# Side-chain replacements in a minibinder against a GNAT acetyltransferase

The binder covers a mixed surface on its target, a GNAT family acetyltransferase from Butyrivibrio. Strands present arginines and glutamates, a loop and a helix offer aromatic and aliphatic side chains, and a stretch near the C terminus supplies both nonpolar and polar groups.

Target sequence: MSEIEILKTGKLLSLRMITREDTDLVVKWRNNPRVRDNFVYREVFTREIHENWLEKSVFTGDVVQMIIMEKNNLRPVGSVYLRYTNEDKTEAEYGIFIGEDDAIGKGYGNETACLTTEYARDELGIKRLILRAFCYNTAAIKSYTKAGFVKYQDLPGVLCSDGQKSDMILMENNL

Starting binder, 70 residues: MVTKEDALELLAEVYFENEDWEVVKQQKKKLYNEQKRALEELGESDEEALKEIEDIDDDEVRRVVKRRRR

Here is the predicted structure of the unmutated complex.
Amino acid sequence: MSEIEILKTGKLLSLRMITREDTDLVVKWRNNPRVRDNFVYREVFTREIHENWLEKSVFTGDVVQMIIMEKNNLRPVGSVYLRYTNEDKTEAEYGIFIGEDDAIGKGYGNETACLTTEYARDELGIKRLILRAFCYNTAAIKSYTKAGFVKYQDLPGVLCSDGQKSDMILMENNL
Amino acid sequence: MVTKEDALELLAEVYFENEDWEVVKQQKKKLYNEQKRALEELGESDEEALKEIEDIDDDEVRRVVKRRRR
């Protein structure tokens, strides 16, 4: 049996490191239109794309990616990641998706942002987190704000892979 | 109405989200074909604009990726 290393535990959630065994869940989640529409890349997401991401980015240490689980039953419901943006690893981009439809509206996005921010600061020594958010995703922006992120720039008219242009904002959290 | 700058920003973000150059190449080909078809439907041609998209290479995308991570 594989050992599960819990990295953070909160009131509702636990976070663990992603493994290759999560691949089918990630592919399912990324192809859910609700999740996919919050990415710039909106094409069919494949096992091969995810496996390459794991090999080139996660297992190399360029990305710290975790699985979001419900605390009491350890059911995976989504994923969160920190992608380093500088060589000394003091800054990272924050990304999250809640993949299970029945896990929406339970405060999981906010708790994940708080737990991951604490982990980034206390365990990884990160000094600044940044993220991009689509302006229409007001629930996510509200969650990020509660976790300490502050908008610092507008990104109007971002071209997405499906040919649509959508407004985004940049947010940061100095830790 | 896709400019070269828009195309570069898209391709850089596709790389950020996937870290996979084959995905970036496929996205560039899709963008080229979509722009070409849109011009054809309007009865127009803009071979220079289409060539600017087609000629985007990995180094140009890498420079945008590097700049945006600053």

The binder's first helix lies against target V40, Y41, R83 and L159 to S161. Its second helix reaches target E43 and S161, and its fourth approaches target R83 and T85. All structures and changes in binding described here are predicted, not measured.

## Step 1: E34R

E34R is predicted to bind better than the start and becomes the running best. In helix 2, glutamate has no lasting partner, whereas arginine rests against target D162 and G163. A positive side chain probably suits the neighborhood of that aspartate better than a negative one.

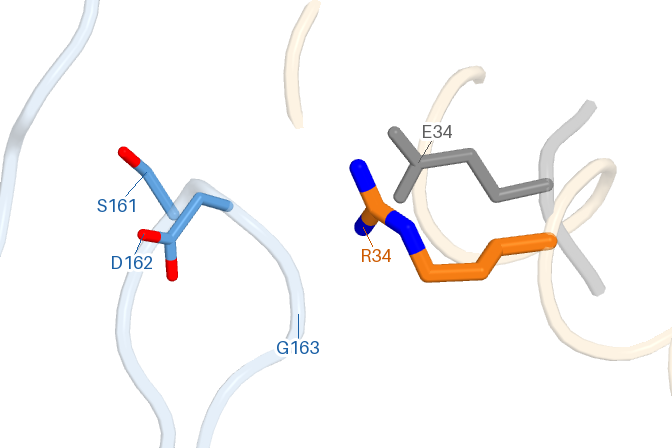
E34R beside target S161, D162 and G163, with the old side chain gray, the new one orange and target residues blue. In every panel, a dashed line is a polar contact in that particular model; only those that persist from model to model count as bonds in the text.

## Step 2: E13A

E13A leaves predicted binding about the same and is not kept. Alanine in helix 1 still touches target V40 but gives up the salt bridge to target R132. That bridge may be worth little, or the hydrogen bonds binder E17 regains with the target backbone may compensate.

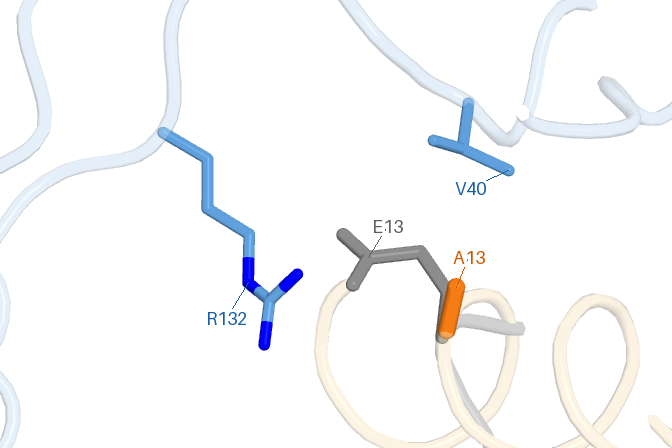
E13A with target V40 and R132.

## Step 3: L10F

L10F is expected to reduce affinity, so leucine stays. From helix 1, leucine fits against target L159, C160 and S161. Phenylalanine keeps these neighbors and adds target V40, but binder V14 loses target Y41 and binder D6 loses target L159. The larger ring may nudge the helix out of place.

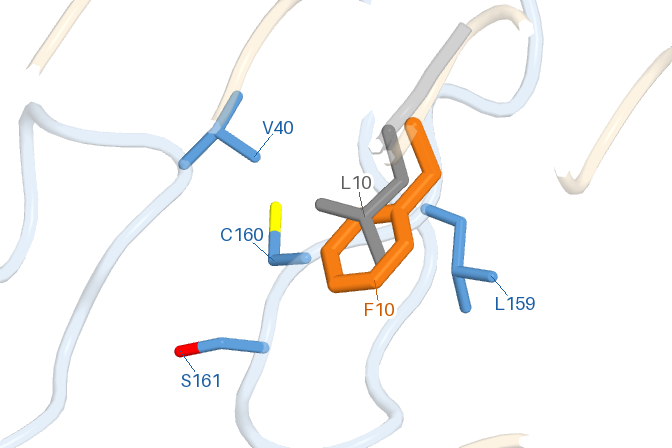
L10F among target V40, L159, C160 and S161.

## Step 4: Q27A

With Q27A, the design is predicted to bind worse and is set aside. Glutamine in helix 2 lies against target S161 and hydrogen bonds to its backbone, while alanine only grazes target Y41. Losing the long polar reach is the likely cost.

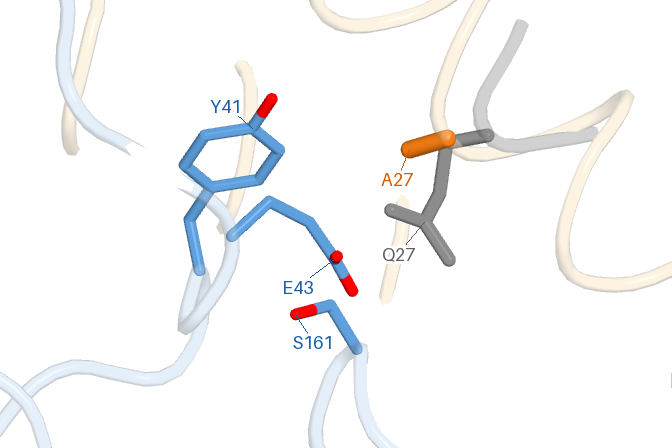
Q27A with target Y41, E43 and S161.

## Step 5: A7E

A7E is predicted to bind worse, and alanine remains. Either side chain at this helix 1 position merely brushes target L159, so the contacts do not explain the result.

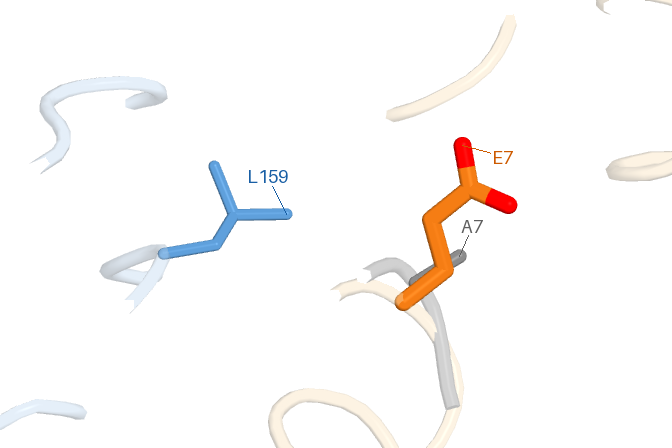
A7E near target L159.

## Step 6: D6W+R69M

The pair D6W+R69M is expected to reduce affinity and is dropped. In the running best, binder D6 in helix 1 touches target L159 and forms a salt bridge with target K165, while binder R69 in helix 4 meets target T85. The variant cannot be placed reliably on the target, and neither replacement can be singled out.

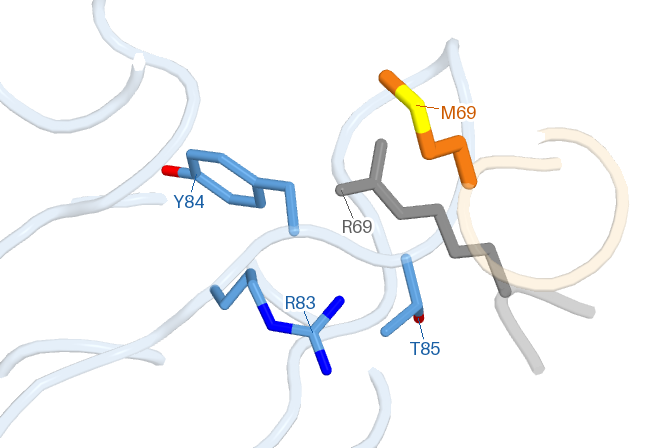
R69M, one replacement of the pair, with target R83, Y84 and T85.

## Step 7: L10F+R34Y

L10F+R34Y is predicted to bind far worse and is not carried forward. It changes both the leucine against target L159 to S161 and the arginine beside target D162, leaving the binding mode uncertain. L10F alone is less damaging, which suggests that R34Y adds to the loss.

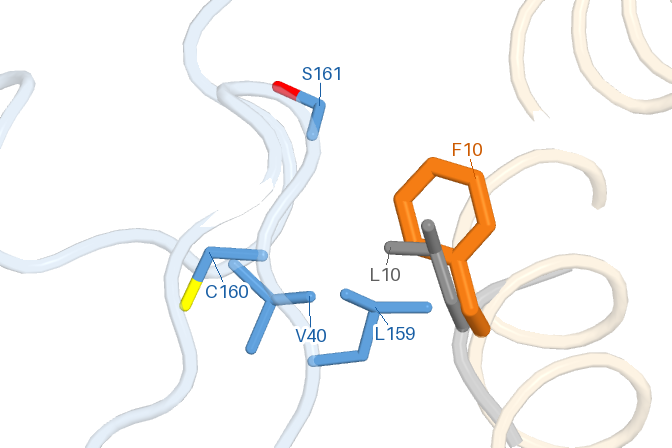
L10F, from L10F+R34Y, with target V40 and L159 to S161.

## Step 8: L10I

L10I is expected to reduce affinity sharply, and the running best stands. No dependable geometry shows what becomes of the contacts with target L159 to S161. Isoleucine matches leucine in size but branches nearer the backbone, which may suit both the helix and this patch poorly.

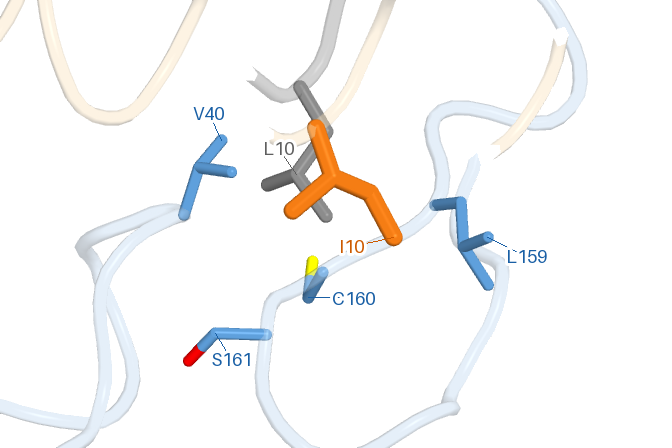
L10I among target V40, L159, C160 and S161.

## Step 9: D6A

The D6A variant is predicted to bind worse, so aspartate is retained. Alanine loses the salt bridge to target K165 and scarcely reaches target L159. Either loss could account for the decline.

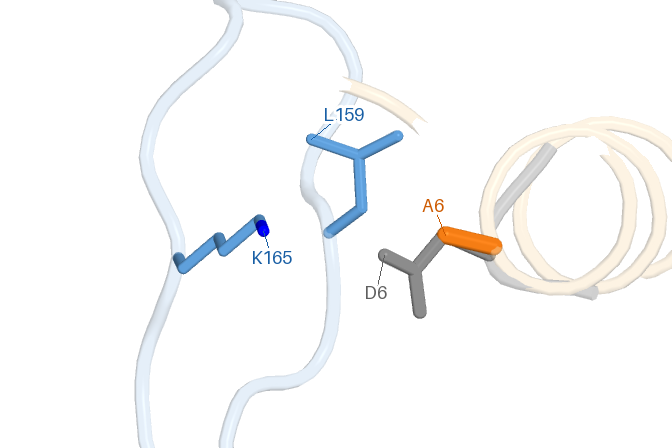
D6A with target L159 and K165.

## Step 10: D6W+E13Y

A large drop in affinity is expected for D6W+E13Y, which is set aside. The pair removes the helix 1 acids that bridge to target K165 and R132. The variant's placement is unresolved, and this step alone cannot divide the loss between the replacements.

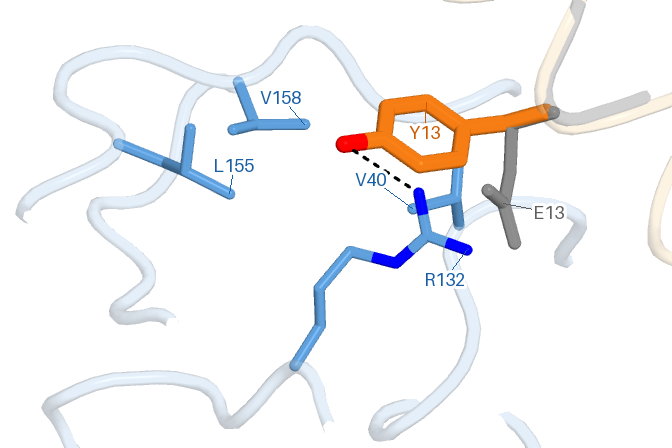
E13Y, from D6W+E13Y, with target V40, R132, L155 and V158.

## Step 11: V2K+F16E

V2K+F16E is predicted to bind far worse, and neither replacement is kept. Binder V2, in the opening loop, ordinarily touches target L159, and binder F16 in helix 1 lies against target R83. Putting charges at these nonpolar positions may spoil the packing, but the new contacts are too uncertain to tell.

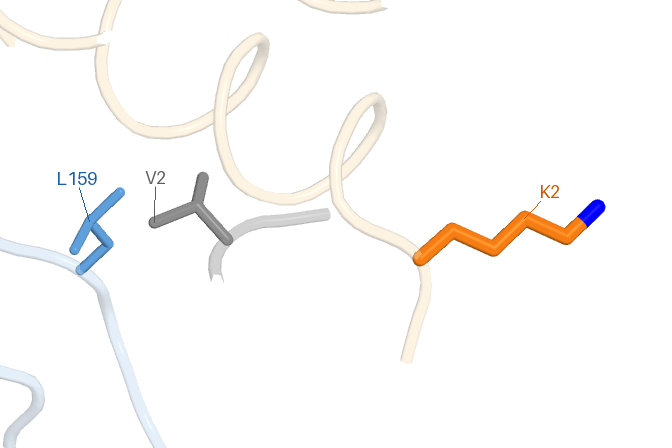
V2K near target L159, with the variant laid onto the earlier design's pose.

## Step 12: L10Y

L10Y is expected to reduce affinity greatly, so leucine again stays. No trustworthy arrangement emerges for this variant. Tyrosine plausibly brings the bulk of phenylalanine to target L159 to S161, along with a hydroxyl that is costly to bury.

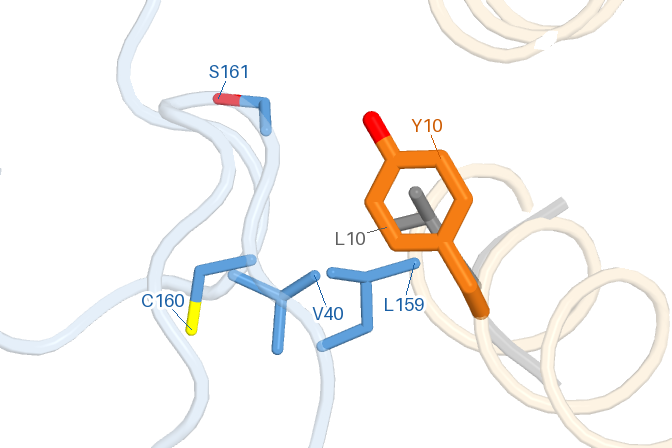
L10Y among target V40, L159, C160 and S161.

## Step 13: F16M+N18T

F16M+N18T is predicted to bind far better and becomes the running best. Near the end of helix 1, phenylalanine's packing against target R83 gives way to a hydrogen bond from the methionine backbone. Threonine keeps asparagine's contact with target Y41 and adds target I49, which binder V23 also regains. A flexible chain at 16 and a methyl group at 18 may let the helix settle more snugly, though their contributions are not separated.

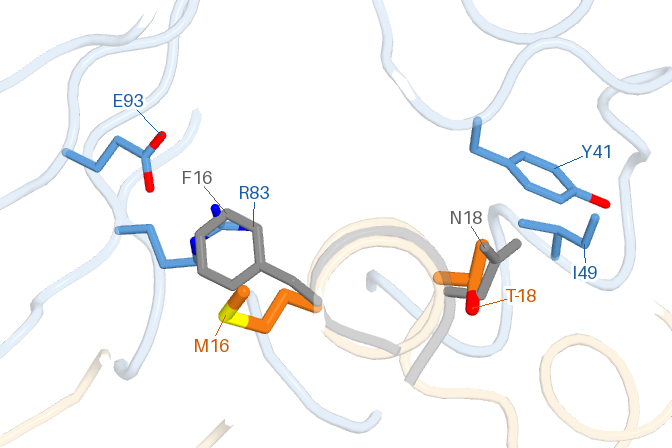
F16M and N18T with target Y41, I49, R83 and E93.

## Step 14: M1W

With M1W, the design is predicted to bind worse, and methionine stays. Both N-terminal residues hydrogen bond to target K165 through their backbone. The indole gains no partner, and the contacts offer no clear reason for the loss.

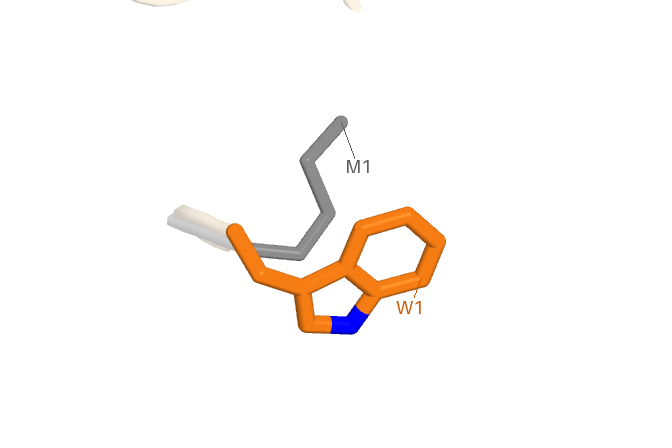
M1W, with no target residue close enough to be drawn.

## Step 15: E13Y

On its own, E13Y is expected to enhance affinity, and it joins the running best. Tyrosine keeps target V40, lies against target R132 and reaches target V158, while binder E17 takes over the salt bridge to R132. Broader packing probably explains why tyrosine helps where alanine makes no difference. This points to D6W as the liability in step 10, although the background has since changed.

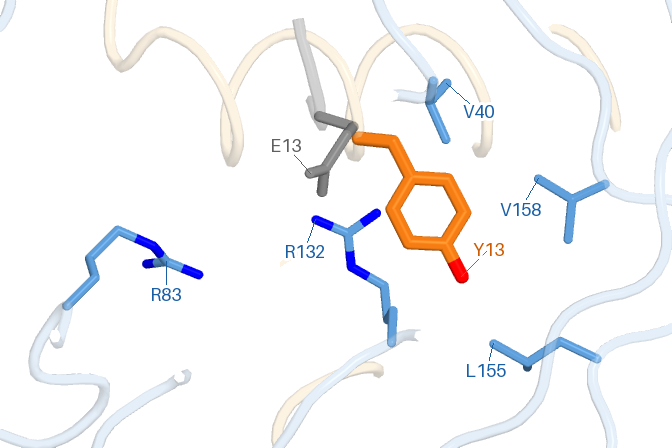
E13Y with target V40, R83, R132, L155 and V158.

## Step 16: R69E

R69E is predicted to bind better and is carried forward. Glutamate in helix 4 preserves the contact with target T85 and adds a salt bridge to target R83, while binder R68 gains target L155. The reversal likely turns repulsion between arginines into attraction.

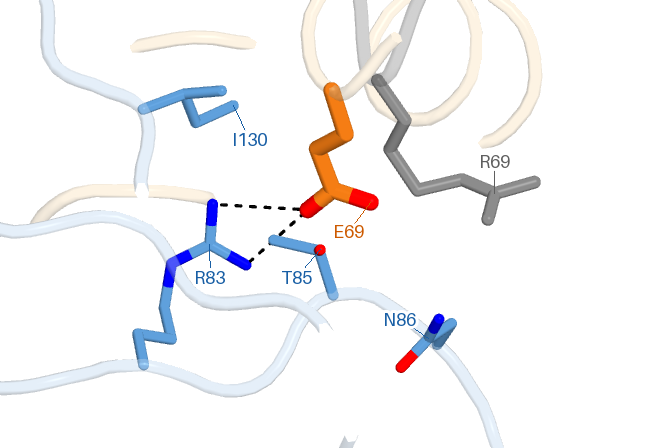
R69E with target R83, T85, N86 and I130.

## Step 17: E19D

Predicted affinity is essentially unchanged by E19D, so glutamate remains. In the loop after helix 1, either acid touches target W53 and hydrogen bonds to target S57. The shorter aspartate loses its packing and salt bridge with target R83, perhaps offset by a new hydrogen bond from its backbone to target N52.

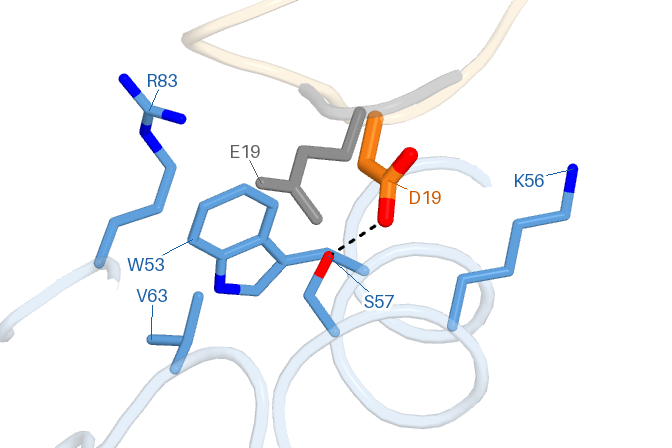
E19D with target W53, K56, S57, V63 and R83.

## The design with E34R+F16M+N18T+E13Y+R69E

The best design in the series comes from step 16 and is predicted to bind far better than the start, with a confidently modelled interface.

Final sequence: MVTKEDALELLAYVYMETEDWEVVKQQKKKLYNRQKRALEELGESDEEALKEIEDIDDDEVRRVVKRRER

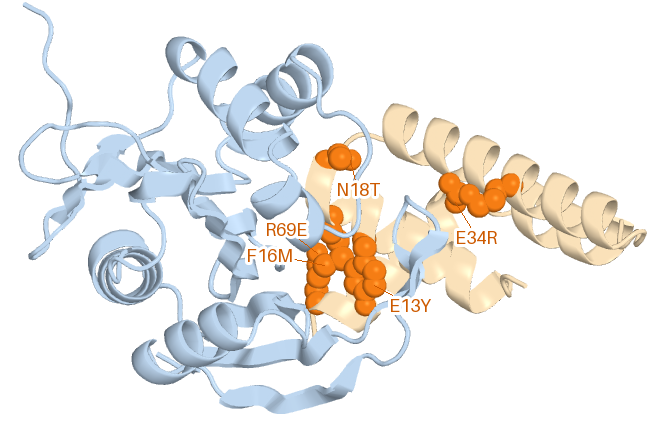
The final complex, with the target pale blue, the binder pale orange and side chains that differ from the start as orange spheres.

## What this target wants from a binder

Helix 1 carries much of the interface. The predictions favor leucine at binder position 10 against target L159 to S161, aspartate at 6 beside target K165, and tyrosine at 13 across target V40, R132 and V158. They also favor methionine at 16 together with threonine at 18, facing target R83 and Y41 respectively.

Around this core, they prefer glutamine at binder position 27 and arginine at 34, both hydrogen bonded to the backbone of target S161 in the final model, and glutamate at 69 opposite target R83. Either acid serves at binder position 19.

The predictions argue most consistently against aromatic or beta-branched side chains at binder position 10. They also disfavor alanine at 6 or 27, glutamate at 7, tryptophan at 1, the pair V2K+F16E, and the combinations containing D6W or R34Y.